Mutating a minibinder against a UPF0033 domain protein

The starting design is a 94-residue helical minibinder that sits against its target mainly through its third and fourth helices. The target is a UPF0033 domain-containing protein from Thermodesulfobacteriota, or possibly one domain of it. All structures and binding effects described here are computed predictions, not measurements.

Target sequence: MSDHSLQELLLDIRGQICPSSLLTALREINLRQNDLRARRCRIIVLSDHRDATVTIPEMVKNMGYAVRVTQESGAYRIEIGHEE

Starting design: SKKMRKIKRLLRKAKRQIKKLAKKLGRRIKKYFNKAKRAVKKGDKRRALKYLNIIEDIGTDGLDEYMAAGDKLQSHRTTELLKTIFLLIAAVNQ

In silico complex, binder last:
């Protein structure tokens, strides 16, 4: 898909204190619900906490989104959007 | 409908979580929670979201206070409620 209107929105919460960082990410995801549902954006969360790789996927799946988690050097990358 | 069953389940969960909160925070949140429940029952999406967002604001302020005070139990309880509120907001928006 080469649609240039699709946006990847980066939420970098590395170095932030849980649970506040988690709740901030969830708030942003809810604020962008219309764009996510319309496939106009994907949200990428960067976290250095393993707990985020459990909680965020669980929550966003319950909200109806697909999620992919990968581990990069010293960070977790959580990709939220629709199933590809 | 599946959507309404999910919302009702989340409302029951949130009610239980509100009962576990410290007295002052719980009373403030319960006030707007009852308003959100009535709005959901009437199908009033806009008012339901209004009151759920107010609960989120109150809960976030309360969480910040508990974290600053080192109150791990109330921080956990408030966090779990806020997670349920985010799910409710998402479900009502669907």
């Amino acid at each position: 898909m080469s649609d240039h209107s699709l946006q990847e929105l980066l939420l970098d919460i590395r170095g932030q204190i849980c649970p506040s960082s988690l709740l901030t990410a969830l708030r942003e995801i809810n604020l962008r619900q219309n764009d996510l549902r319309a496939r106009r954006c994907r949200i990428i969360v960067l976290s250095d906490h393993r707990d985020a790789t459990v909680t965020i996927p669980e929550m966003v799946k319950n909200m109806g989104y697909a999620v992919r988690v990968t581990q990069e050097s010293g960070a977790y990358r959580i990709e939220i959007g629709h199933e590809e | 409908s599946k959507k309404m069953r999910k919302i009702k389940r989340l409302l029951r969960k949130a009610k239980r979580q509100i009962k576990k909160l410290a007295k002052k925070l719980g009373r403030r949140i319960k006030k707007y929670f009852n308003k959100a429940k009535r709005a959901v029952k009437k199908g009033d999406k806009r008012r339901a979201l209004k009151y759920l967002n107010i609960i989120e604001d109150i809960g976030t302020d309360g969480l910040d206070e508990y974290m600053a005070a080192g109150d791990k139990l109330q921080s956990h309880r408030t966090t779990e409620l806020l997670k349920t509120i985010f799910l409710l907001i998402a479900a009502v928006n669907q």

On binder helix 4, T79, L82 and F86 cover target P19, L23, L26 and R27, while binder K83, L87 and A90 lie against target T55, M59, N62 and M63. On binder helix 3, L63 and M67 touch target P19, and binder E56 and T60 meet target R27 through a salt bridge and a hydrogen bond, respectively. Binder K6 and Q94 hydrogen-bond to the target's backbone. Each round mutates the current lead, meaning the best binder design so far.

1. Is the variant with T to F at position 79 predicted to be a stronger or weaker binder than the starting design? Stronger. Threonine on helix 4 touches only target P19, whereas phenylalanine also reaches L23. The ring probably covers this nonpolar patch better than a small polar side chain, outweighing a lost contact between binder K83 and target T55. This variant becomes the current lead.

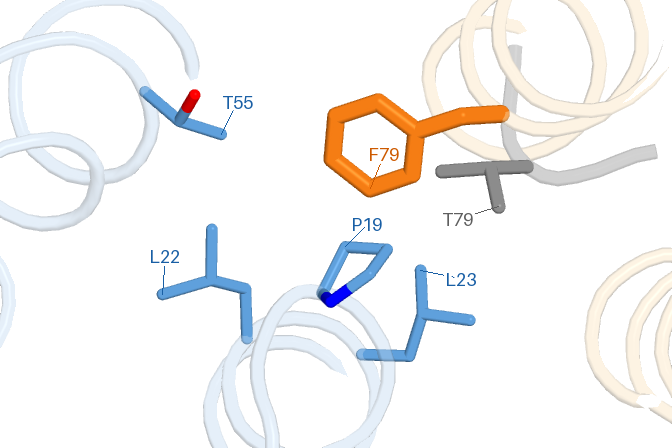
T to F at position 79 beside target P19, L22, L23 and T55, with the old side chain gray, the new one orange and target residues blue. These views use one predicted model apiece and draw its polar contacts as dashes; the description keeps to bonds found in a majority of the models.

2. Is the variant with R to K at position 46 and T to S at position 60 a poorer binder in the model? No, it is predicted to be better, and both helix 3 mutations carry forward. Position 46 has no lasting target contact either way, and serine 60, like threonine in the current lead, only grazes target L23 and R27. Binder L63 gains contact with target P19, which may help, but neither mutation can be credited alone.

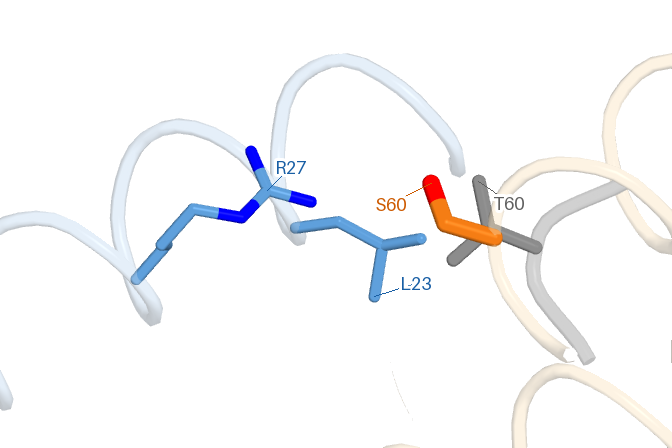
T to S at position 60, with target L23 and R27.

3. Does the variant with F to Y at position 79 gain or lose predicted affinity? It loses affinity, so phenylalanine stays. In the current lead, binder F79 rests against target P19, L22, L23 and T55. Tyrosine keeps only P19 and L23, and binder L63 leaves target P19. The added hydroxyl may be awkward to accommodate on this largely nonpolar surface.

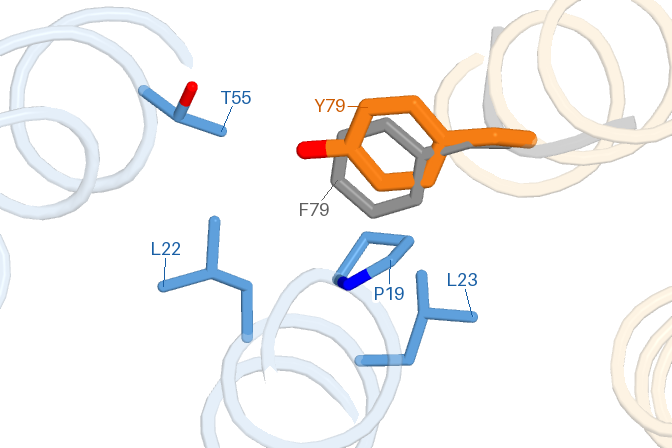
F to Y at position 79, with target P19, L22, L23 and T55.

4. Does F to M at position 79 bring about stronger predicted binding than the current lead's? No, modelled binding weakens, and the mutation is dropped. Methionine retains target P19, L22 and L23 but misses T55. Being hydrophobic seems insufficient here: a flexible chain may cover the patch less well than a rigid, flat ring.

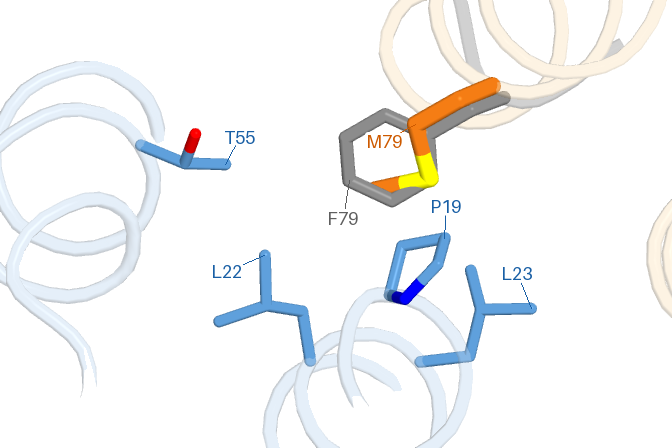
F to M at position 79, with target P19, L22, L23 and T55.

5. True or false: with Q to K at position 17, the binder is predicted to bind less well than the current lead? False; it is expected to bind about as well. Neither side chain at this helix 1 position steadily engages the target, which probably explains why the added charge matters little. The lead is unchanged.

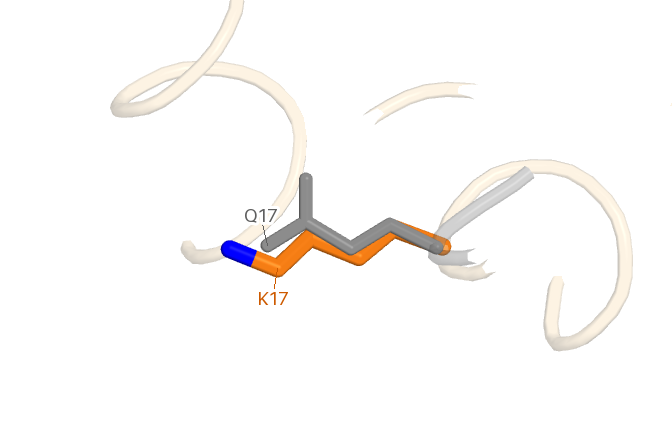
Q to K at position 17, with no target residue near enough to draw.

6. Is the variant with E to Q at position 56 a stronger or weaker binder in the prediction? Weaker, so glutamate stays. Binder E56 forms a salt bridge with target R27, whereas glutamine, similar in size but neutral, hardly meets it. Binder L87 also loses target M63, and binder N93 loses its hydrogen bond to target Q33. The negative charge appears to be what counts.

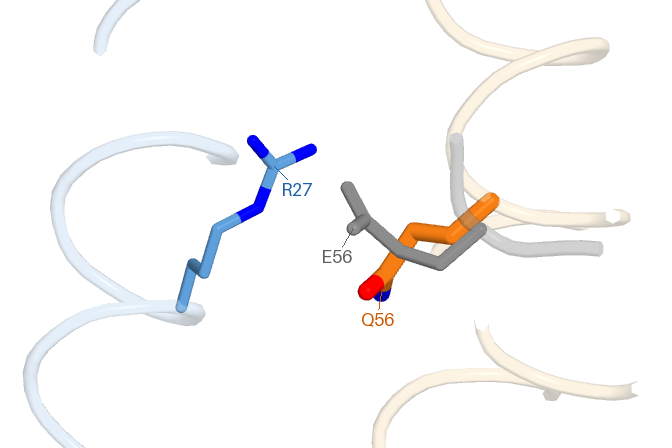
E to Q at position 56, with target R27.

7. Is the variant with F to A at position 86 predicted to be a poorer binder? No, it is computed to be better and becomes the current lead. Alanine gives up the ring's contacts with target L23, L26 and R27 but keeps the backbone hydrogen bond to target N30. Binder D57 gains a salt bridge to target R27, binder E56 settles against that arginine, and binder K6 adds a hydrogen bond to target N62. Meanwhile, binder L63 leaves target P19 and L23, and binder F79 leaves target T55. Removing bulk from helix 4 plausibly lets the acidic residues close around the arginine.

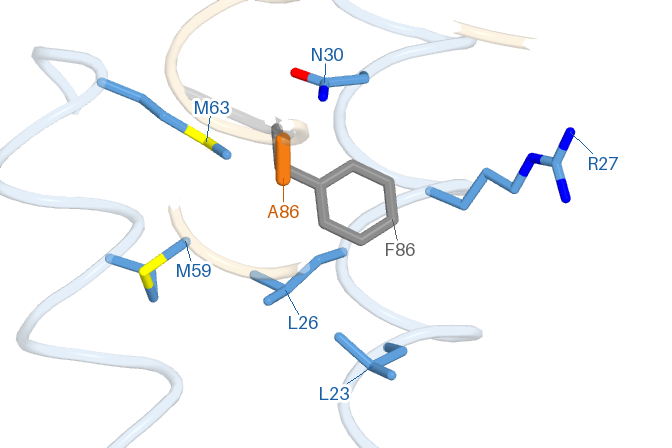
F to A at position 86, with target L23, L26, R27, N30, M59 and M63.

8. Does the variant with F to W at position 79 gain or lose predicted affinity? Neither; it is about unchanged, and the lead keeps phenylalanine. Tryptophan adds target L22 to the existing contacts with P19 and L23, and binder L63 returns to target P19. The patch seems to accept a larger, mostly nonpolar ring without rewarding it.

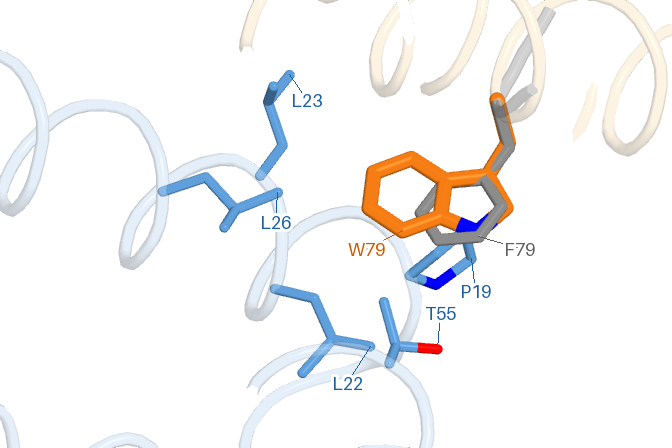
F to W at position 79, with target P19, L22, L23, L26 and T55.

9. Does K to S at position 6 bring about stronger modelled binding? No; it roughly matches the current lead, which stands. Lysine on helix 1 hydrogen-bonds to target N62, including its backbone, while the shorter serine makes no lasting contact. Those bonds may be worth little because water can replace them.

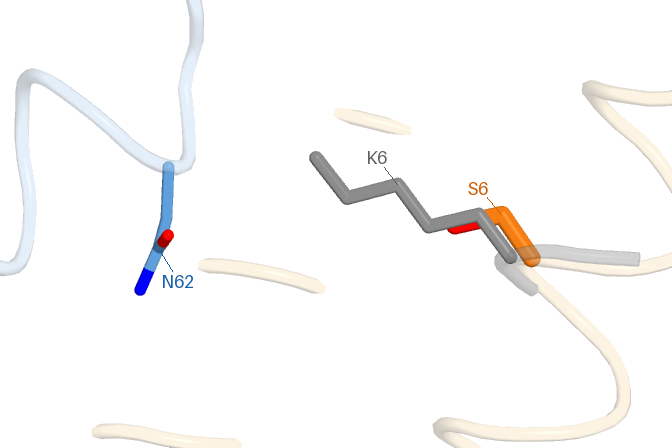
K to S at position 6, with target N62.

10. True or false: with E to S at position 56 and L to Q at position 87, predicted binding falls below the current lead's? True, it falls far below, and neither is kept. Serine loses the salt bridge and close contact with target R27. Leucine 87 lies against target M59, N62 and M63, but polar glutamine retains only M59, and binder K6 loses a hydrogen bond to target N62. Both the lost charge pairing and the poorer nonpolar fit probably hurt, though their shares cannot be separated.

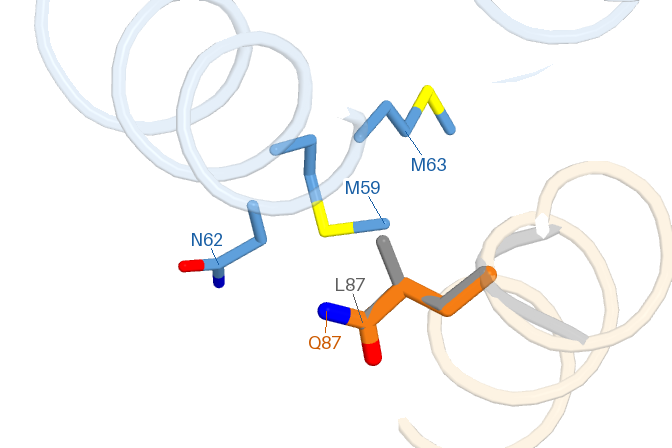
L to Q at position 87, with target M59, N62 and M63.

11. Is the variant with A to L at position 90 expected to be a stronger or weaker binder? Much weaker, so alanine stays. Alanine touches target M63 and makes a backbone hydrogen bond to Q33. Leucine contacts target Q33, M63 and Y65 but loses that bond. Despite some new contacts elsewhere, binder K6 lets go of target N62, and binder E56 fits less closely against target R27. The extra bulk may wedge helix 4 out of position.

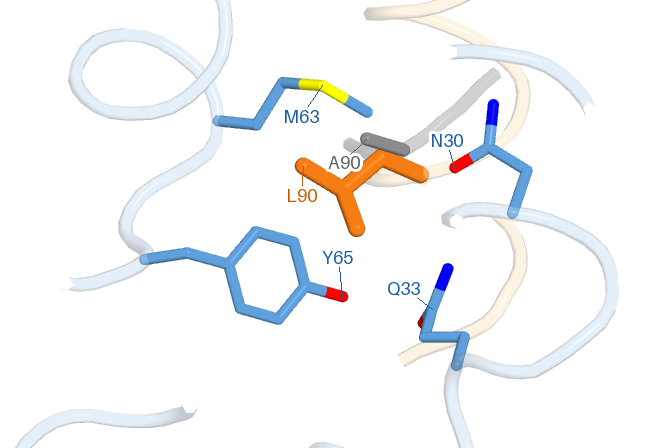
A to L at position 90, with target N30, Q33, M63 and Y65.

12. Is the variant with L to V at position 82 a poorer binder in the model? No, it is predicted to be about equivalent, and the lead stays. Both side chains touch target L23, so a smaller hydrophobic residue apparently suffices. Binder L63 gains contact with that same leucine, while binder Q94 loses target R37.

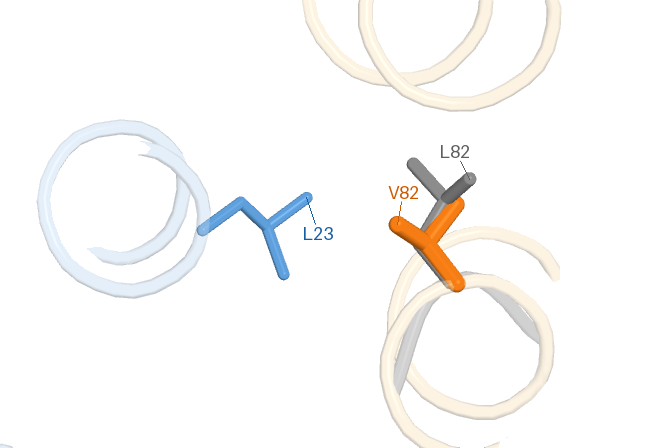
L to V at position 82, with target L23.

13. Does N to Y at position 93 raise or lower computed affinity? Neither; it stays about level, and the mutation is not kept. Asparagine, near the end of helix 4, touches and hydrogen-bonds to target Q33. Tyrosine touches target Q33 and N34 and bonds to N34 instead, while binder K6 and A90 lose bonds to target N62 and Q33, respectively. Gains and losses seem to cancel.

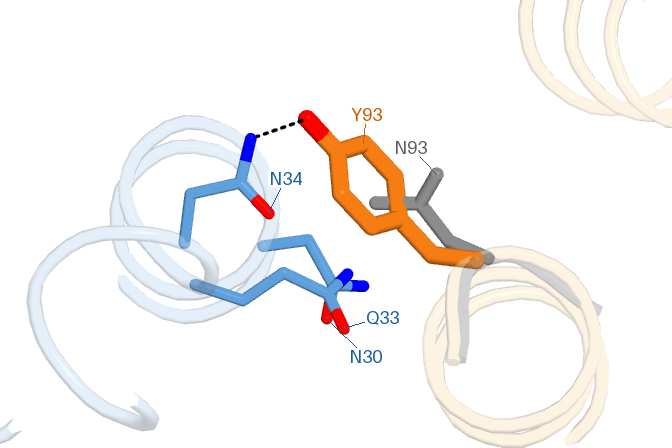
N to Y at position 93, with target N30, Q33 and N34.

14. Does A to W at position 86 bring about stronger predicted binding? No, modelled binding weakens greatly, and alanine stays. Tryptophan keeps alanine's backbone bond to target N30, adds one to the backbone of L26, and presses against target L26, I29, N30, M59, V60 and M63. Farther along, binder I89 loses target N30, binder Q94 loses target R37, and binder N93 trades its bond to target Q33 for a backbone bond to R37. As with phenylalanine, bulk here probably disturbs how the helix sits, however much the ring touches.

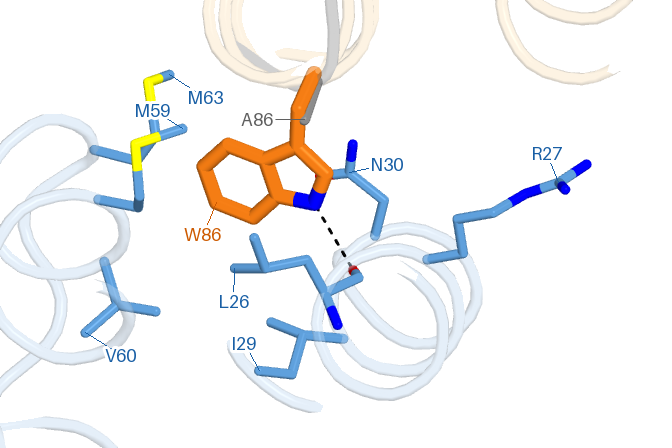
A to W at position 86, with target L26, R27, I29, N30, M59, V60 and M63.

15. True or false: with M to A at position 67, the binder is expected to bind less well? False; predicted binding is about the same, and the lead stands. Methionine on helix 3 touches target I17 and P19, whereas alanine has no lasting contact. Binder L63 moves onto target P19 and may compensate.

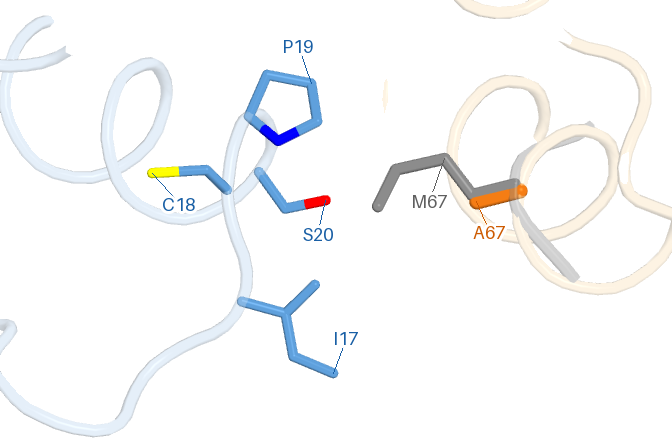
M to A at position 67, with target I17, C18, P19 and S20.

16. Is the variant with A to S at position 22 predicted to be a stronger or weaker binder? Neither, it is about on par with the current lead, which remains. This binder loop position makes no sustained target contact with either residue, so the hydroxyl presumably has little to offer.

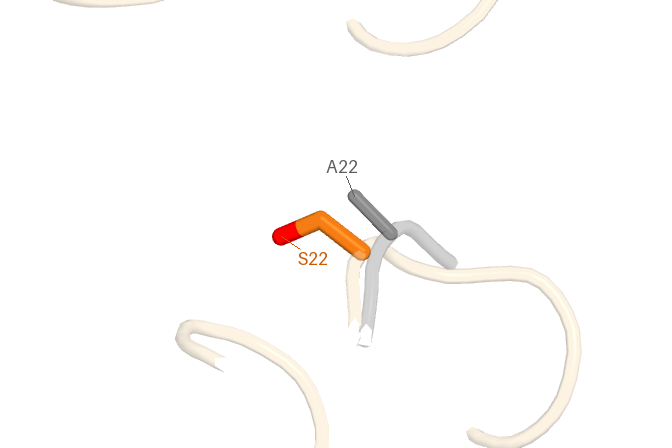
A to S at position 22, with no target residue near enough to draw.

17. Is the variant with F to W at position 79 and K to N at position 83 a poorer binder in the model? Yes, it is predicted to be far poorer and is dropped. Tryptophan extends from target P19 and L23 to L22 and T55, and asparagine, like lysine, touches target M59. Binder L63 regains target P19, while binder K6 loses a bond to target N62. These contacts do not explain so large a fall. Since tryptophan alone is neutral in round 8, the likely cause is asparagine, which lacks lysine's long hydrocarbon stem, or the combination.

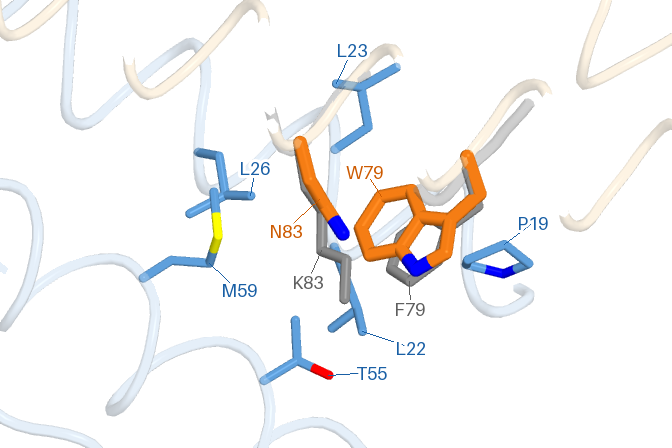
F to W at position 79 and K to N at position 83, with target P19, L22, L23, L26, T55 and M59.

18. Does the variant with N to S at position 93 gain or lose predicted affinity? Neither; it is about unchanged, and the lead keeps asparagine. Serine preserves the hydrogen bond to target Q33 but no longer rests against it, and binder A90 loses its backbone bond to the same residue. Together with round 13, this suggests a tolerant position.

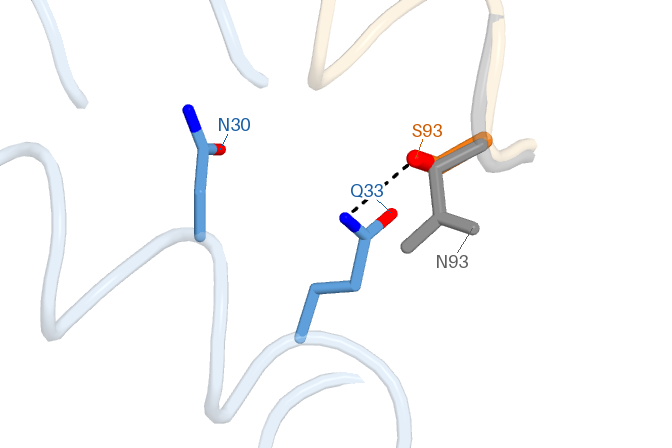
N to S at position 93, with target N30 and Q33.

19. Do D to Q at position 64 and L to R at position 87 bring about stronger predicted binding? No, modelled binding weakens sharply, and neither is kept. Glutamine on helix 3 loses aspartate's hydrogen bond to target S20. Arginine keeps leucine's contacts with target M59 and N62 but loses M63. Binder L63 and A86 gain contacts, while binder K6 loses a bond to target N62. A charge beside the methionines is plausibly costly, but either mutation could contribute.

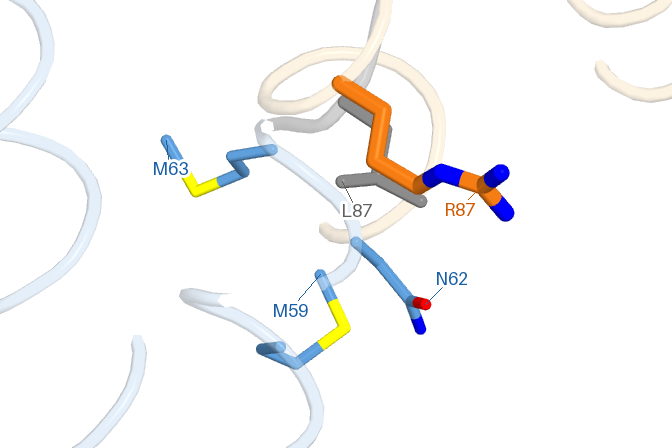
L to R at position 87, with target M59, N62 and M63.

The best design overall is the lead from round 7, carrying R to K at position 46, T to S at position 60, T to F at position 79 and F to A at position 86. It is predicted to bind far better than the starting design, and its interface is modelled with confidence.

Final design: SKKMRKIKRLLRKAKRQIKKLAKKLGRRIKKYFNKAKRAVKKGDKKRALKYLNIIEDIGSDGLDEYMAAGDKLQSHRTFELLKTIALLIAAVNQ

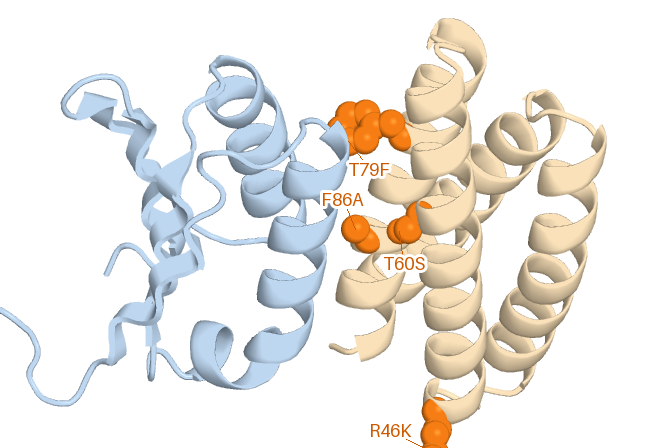
The whole final complex, with the target pale blue, the binder pale orange and the side chains that differ from the start as orange spheres.

Against this target, the predictions favor a helix 4 that combines hydrophobic side chains with small ones. Binder position 79 does best with phenylalanine or tryptophan over target P19 and L23, rather than threonine, tyrosine or methionine. Binder positions 86 and 90 favor alanine, and bulk there is best avoided even when it adds contacts. On helix 3, the predictions favor a negative charge at position 56, which joins binder D57 in pairing with target R27. Binder L87, against target M59 and M63, and binder K83, against M59, look worth keeping, as may binder D64 beside target S20, though that evidence comes only from paired mutations. Binder positions 6, 17, 22, 67, 82 and 93 accept the substitutions tried with little predicted effect.